User: How does a helical binder grip a surface where greasy side chains lie among lysines and exposed backbone groups that need polar partners? My target is a bacterial dinitrogenase iron-molybdenum cofactor biosynthesis domain-containing protein, paired with a 77-residue minibinder.

Target: MIIAFASKNHLGLNSDIGSDIVNSEYITVAEVEDGKLKKVKNVENIFYNDQKLNAKDFVDFISKTNAEIFVVMNISEEIKAELLKNNISVKLVTLGRIADILKSF

Starting binder: SLRRELMERLEELQVIEILLNMEIAKRERIIRTGEGGNVGLSREIRAAGLPLLATVTGMVSTVETQISIVREIEAQQ

Computed backbone of the complex, before any changes:
Amino acid sequence: MIIAFASKNHLGLNSDIGSDIVNSEYITVAEVEDGKLKKVKNVENIFYNDQKLNAKDFVDFISKTNAEIFVVMNISEEIKAELLKNNISVKLVTLGRIADILKSF
Amino acid sequence: SLRRELMERLEELQVIEILLNMEIAKRERIIRTGEGGNVGLSREIRAAGLPLLATVTGMVSTVETQISIVREIEAQQ
């Protein structure tokens, strides 16, 4: 299972979850198999501070991570719907560290 | 780039750190409950695992600091 997290900063699993896409400096991609973390990749979010965030462009970006789930605090219904069209579910979470949120998977 | 290389180190270390935390948590649960495994063996595994986890956690902290320093230098340019 591959999970993409909106990541507030560069600290990977030690980062707080991003409040939304445009306030997330990174996307942290975690691969979990048999309840075990196999791989982590921290990818710069090209939509960080993007005032013209396009839903299809974001979904194309996230699809390249092969994530099945996108995790964030807040997301527009437009982007959520576009992610779902591409078989990427959205999990909304409250503020917390990505390492702690990862335990729920 | 130096930042990318340090990020790769962080990625590798964080996987190791998470796996060690999960193993120690499993052993602590067996010790506490007496269920799901051998209590004596679990005490031995926890005793060996805790110093290793402390070392890995220290390495993660060091790499995080190195990345922060590099980002500050880059931001001054």

Expert: It has to serve both chemistries. Binder helix 1 lies along the target strand from K36 to E44 and beside the target loop from H10 to N14, which helix 2 also meets. Every structure and outcome here is a computed prediction, with no laboratory measurement behind it. Each step makes a substitution in the running best and is judged against it.

User: L19 on helix 1 only grazes target K36 and L37. How does L19N affect the thermodynamic favourability of binding?

Expert: It is predicted to go up greatly, and L19N enters the running best. The asparagine hydrogen-bonds to the backbone of target L37, suggesting that a compact polar group suits this stretch of strand.

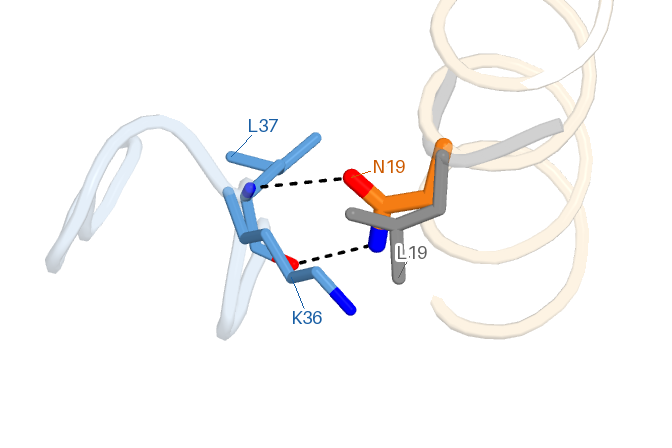
L19N beside target K36 and L37, with the old side chain gray, the new one orange and target residues blue. Dashes in these pictures mark polar contacts in a single prediction; the text counts only contacts that most of the models share.

User: Q14 on helix 1 hydrogen-bonds to the backbone of target L11 and L13 and rests against G12 and L13. Would Q14I raise or lower binding?

Expert: Lower it sharply, by prediction, so Q14 stays. No reliable bound arrangement emerges, leaving no new contacts to read. Isoleucine's side chain cannot form those hydrogen bonds, which is the likely cost.

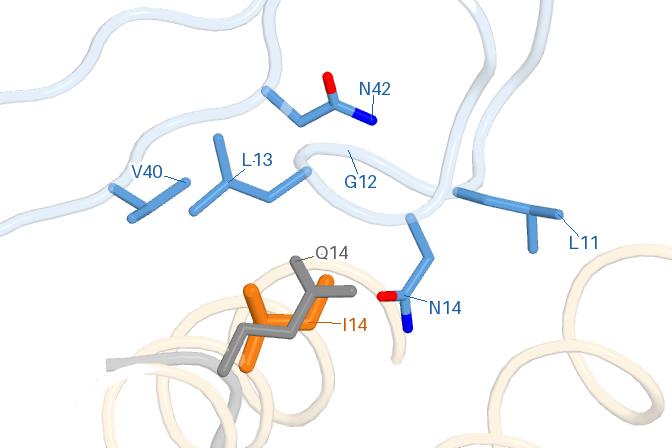
Q14I with target L11, G12, L13 and N14.

User: Does Q14F, replacing the same loop-binding glutamine with a ring, hold the target more tightly?

Expert: Seemingly not; its modelled grip loosens greatly. Phenylalanine lies against target G12, L13 and N14 but makes no hydrogen bonds to the loop. Both replacements suggest that nonpolar contact cannot stand in for glutamine's amide.

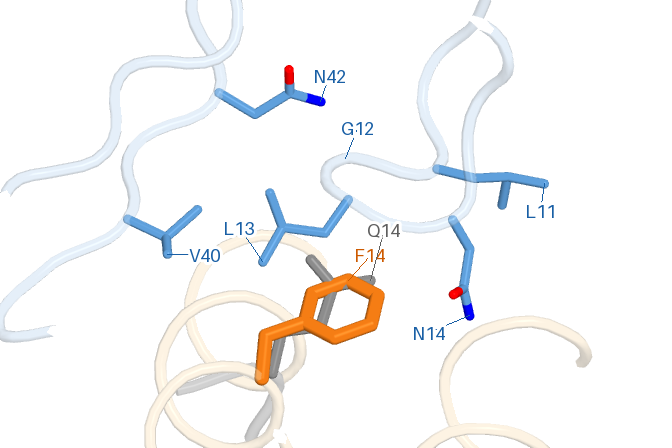
Q14F with target L11, G12, L13 and N14.

User: E64 on helix 2 touches target L11 and hydrogen-bonds to N14. Is E64M an improvement over the running best?

Expert: Yes, a predicted improvement, and it is carried forward. Methionine sits against target L11 and N14. Binder Q14 gains a hydrogen bond to target N14, while binder S68 loses one to target H10. A flexible nonpolar chain probably suits the leucine better than a carboxylate does.

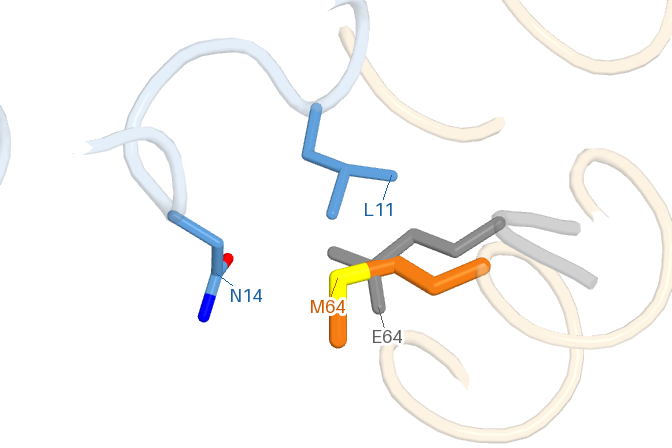
E64M beside target L11 and N14.

User: I18 on helix 1 contacts target L13 and L37. In what direction, if any, would I18F move binding?

Expert: Upward in the prediction, so I18F joins the running best. The ring keeps both contacts and reaches L102 and K103 on a target helix, apparently covering more of a leucine-rich patch.

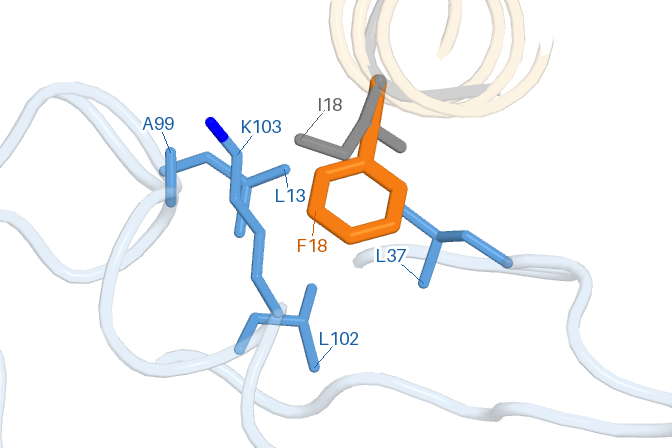
I18F among target L13, L37, L102 and K103.

User: With binder F18 against those residues, is binding preserved, improved or reduced following F18W?

Expert: Preserved, as computed, and F18 stays. Tryptophan keeps the same partners, touches target A99 and hydrogen-bonds to its backbone. The additions bring no clear gain, perhaps because phenylalanine already covers the useful surface.

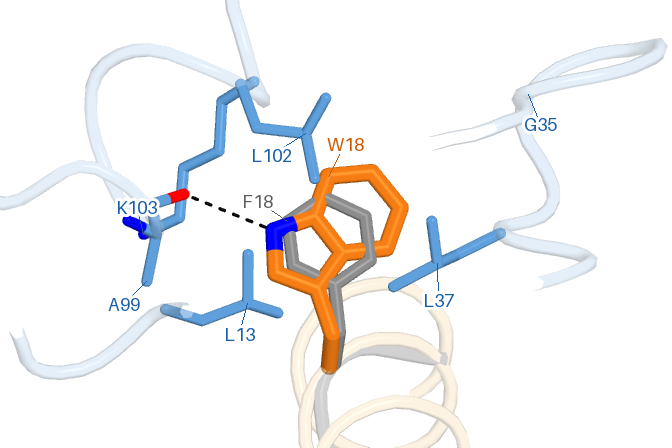
F18W among target L13, L37, A99, L102 and K103.

User: E11 on helix 1 leans on target V40 and K41 and hydrogen-bonds to the N42 backbone. What does E11Y do to the favourability of binding?

Expert: It is predicted to be unaffected, so E11 remains. Tyrosine touches target G12, V40 and N42 and hydrogen-bonds to N42 and the H10 backbone. However, binder R3 loses its salt bridge to target E44, and binder M7 leaves target H10 and N42. Gains and losses may cancel.

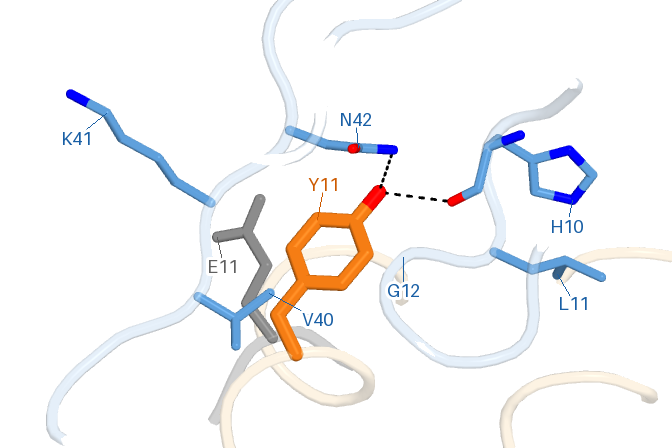
E11Y with target H10, G12, V40, K41 and N42.

User: V15 on helix 1 nestles against target L37, K38, K39 and V40. Would V15D be expected to raise or lower binding?

Expert: Lower it, with a large predicted drop, so V15 is kept. The variant has no dependable placement on the target. A plausible cause is that aspartate would have to shed water and bury its charge where valine fits against the strand.

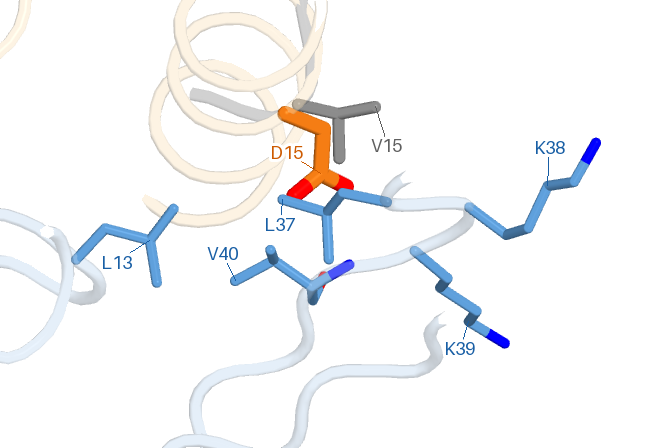
V15D laid onto the earlier design's pose, with target L37, K38, K39 and V40.

User: M7 on helix 1 touches target H10 and N42. Does the M7N variant hold on more tightly?

Expert: Seemingly not; its modelled grip stays similar, and M7 remains. Asparagine only brushes target N42, while binder E11 gains a salt bridge to target K41. Either that compensates or methionine's contacts contribute little.

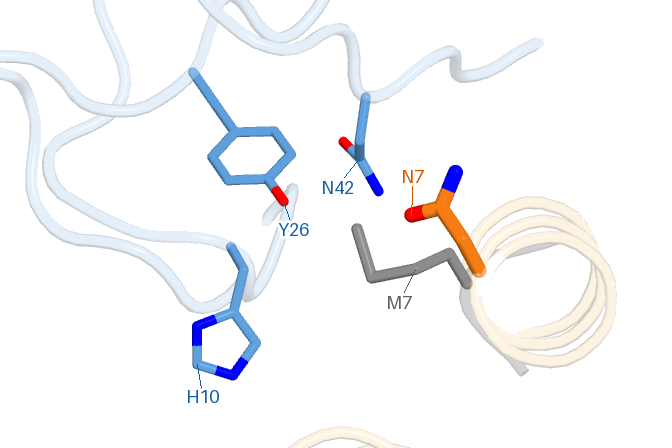
M7N near target H10, Y26 and N42.

User: R71 on helix 2 lies against target H10, hydrogen-bonds to it and forms a salt bridge with E25. Does R71S improve on the running best?

Expert: No, it is predicted to be on par and is not adopted. Serine has no lasting target contact, and the bridge from binder R3 to target E44 also disappears. These charge pairs may be worth little because water competes for them.

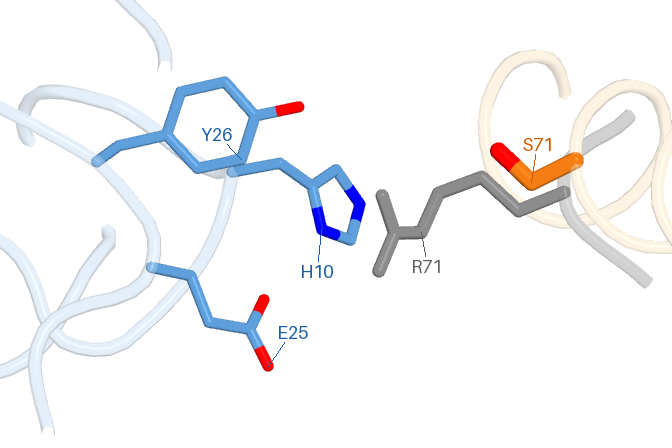
R71S with target H10, E25 and Y26.

User: R4 on helix 1 sits near target K41, another positive charge. Which way, if any, would R4Y move binding?

Expert: Predicted binding stays put, as does the running best. Tyrosine skims target E44, and binder R71 loses its hydrogen bond to target H10. Any repulsion from the original arginine seems minor.

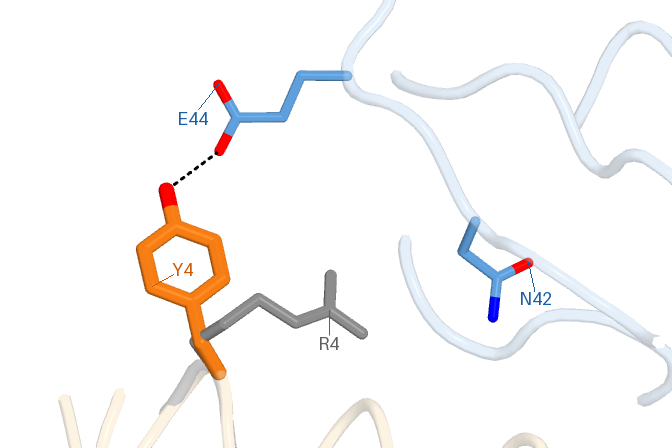
R4Y near target N42 and E44.

User: Binder N19 now touches target L37 as well as hydrogen-bonding to its backbone. Is binding preserved, improved or reduced by N19W?

Expert: Reduced, according to the prediction, so N19 stays. Tryptophan still bonds to that backbone but no longer nestles against L37, and binder M7 loses contact with target H10. The hydrogen bond alone appears insufficient; a compact shape probably matters too.

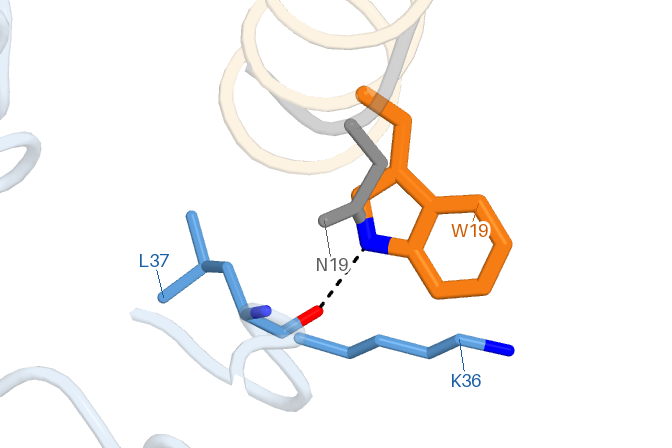
N19W beside target K36 and L37.

User: E17 on helix 1 scarcely reaches target N14. How is the favourability of binding affected by E17D?

Expert: It is computed to be about the same, and E17 is retained. The shorter aspartate makes no consistent target contact, and there was probably little to lose.

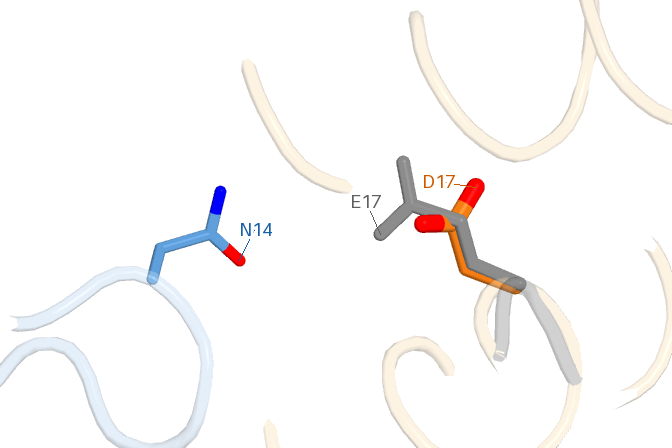
E17D near target N14.

User: R29 on helix 1 has no regular partner on the target. Would reversing its charge with R29E raise or lower binding?

Expert: Neither; binding is expected to be unchanged, and R29 stays. Glutamate also finds no partner, so this charge is probably too distant to matter.

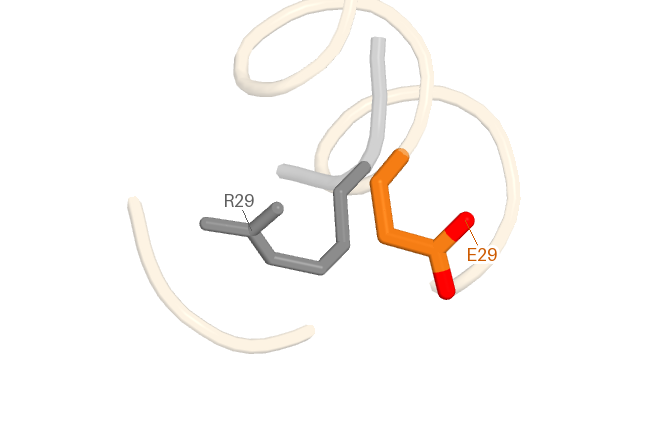
R29E, with no target residue close enough to draw.

User: R9 on helix 1 likewise makes no sustained target contact. Does the R9I variant grip more tightly?

Expert: Its predicted grip stays similar, leaving the running best as it is. Isoleucine does not engage the target either, and a nonpolar side chain presumably offers little without a surface to cover.

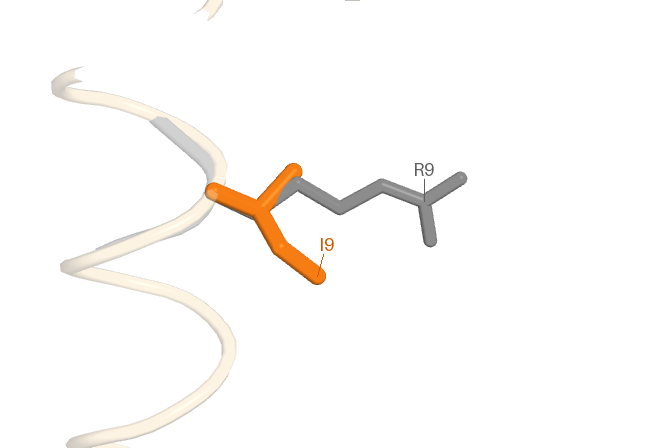
R9I, with no target residue near enough to show.

User: Binder F18 spans target L13, L37, L102 and K103. Is F18D an improvement?

Expert: No, it is a predicted step backward, and F18 is kept. Aspartate touches only target L37, while binder N19 shifts its packing from target L37 to K36. A short, charged side chain likely leaves the leucine patch poorly covered.

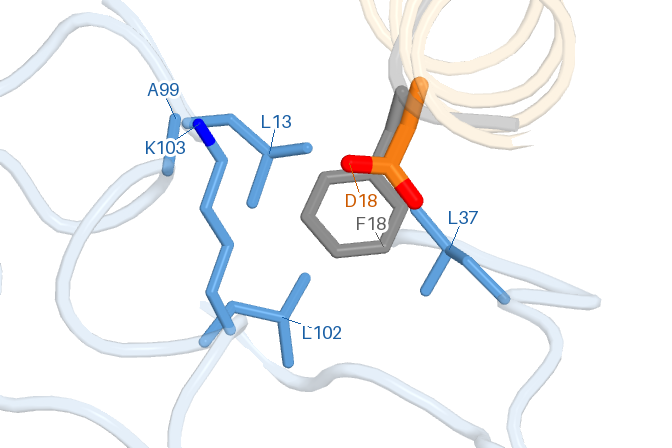
F18D among target L13, L37, L102 and K103.

User: Binder E11 meets target V40, K41 and the N42 backbone. In what direction would E11L move binding?

Expert: In neither, as modelled, so E11 stays. Leucine contacts target V40, K41 and N42 without the hydrogen bond. Binder R3, M7 and V15 lose their links to target E44, N42 and K38, respectively. Given the tyrosine result too, this position seems not to need a negative charge.

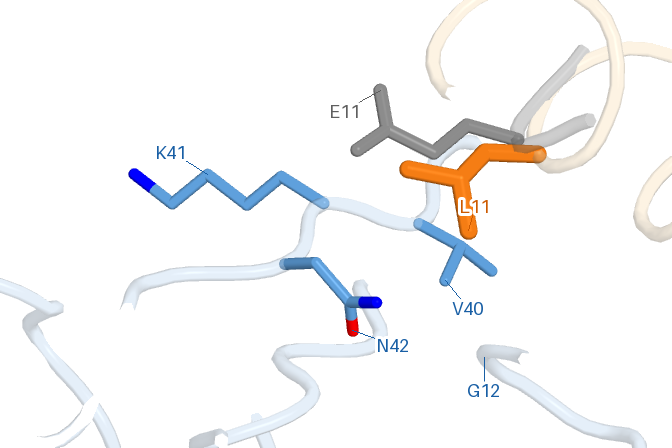
E11L with target G12, V40, K41 and N42.

User: Returning to binder R4, near the like charge of target K41, is binding preserved, improved or reduced following R4H?

Expert: Preserved in the prediction, and R4 remains. Histidine makes no stable target contact. As with tyrosine, replacing the arginine appears to relieve no important repulsion.

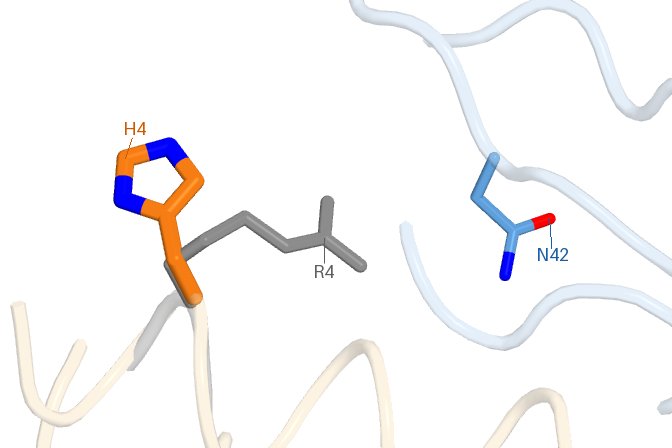
R4H near target N42.

User: Binder R71 engages target H10 and E25. How does R71M affect the favourability of binding?

Expert: It is predicted to be unaffected, so R71 stays. Methionine rests on target H10 without the hydrogen bond or salt bridge. Together with serine, it suggests that those polar contacts are dispensable.

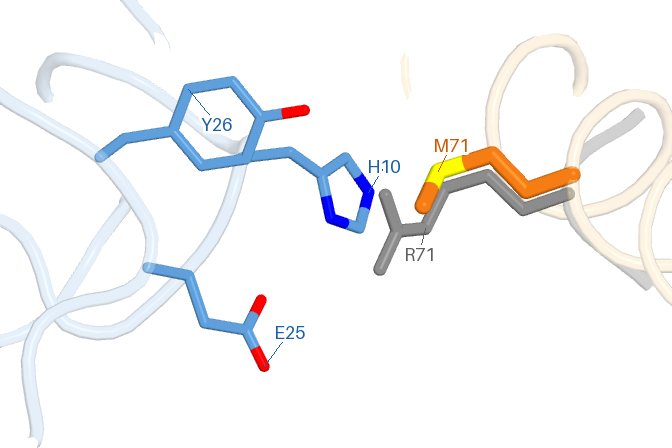
R71M with target H10, E25 and Y26.

User: Which design comes out best overall?

Expert: I18F+L19N+E64M, which is predicted to bind far better than the start and has a confidently modelled interface.

Its sequence: SLRRELMERLEELQVIEFNLNMEIAKRERIIRTGEGGNVGLSREIRAAGLPLLATVTGMVSTVMTQISIVREIEAQQ

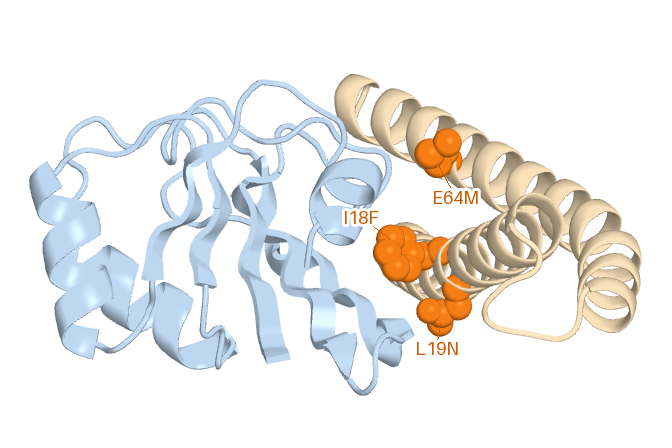
The whole final complex, with the target pale blue, the binder pale orange and the I18F+L19N+E64M side chains as orange spheres.

User: What does this target want from a binder?

Expert: The predictions favor an interface carried by the middle of helix 1, with amides facing target backbone and nonpolar groups facing target side chains. They favor glutamine at binder position 14 to bond to the target L11 and L13 backbone, and compact asparagine at 19 for the L37 backbone. Between them, valine at 15 fits the target strand, and phenylalanine or tryptophan at 18 covers target L13, L37 and L102. On helix 2, methionine is preferred to glutamate at 64, beside target L11.

Binder positions 4, 7, 9, 11, 17, 29 and 71 tolerate the individual substitutions tried, without clear gain. What the predictions disfavor is a nonpolar replacement at 14, aspartate at 15 or 18, and bulky tryptophan at 19.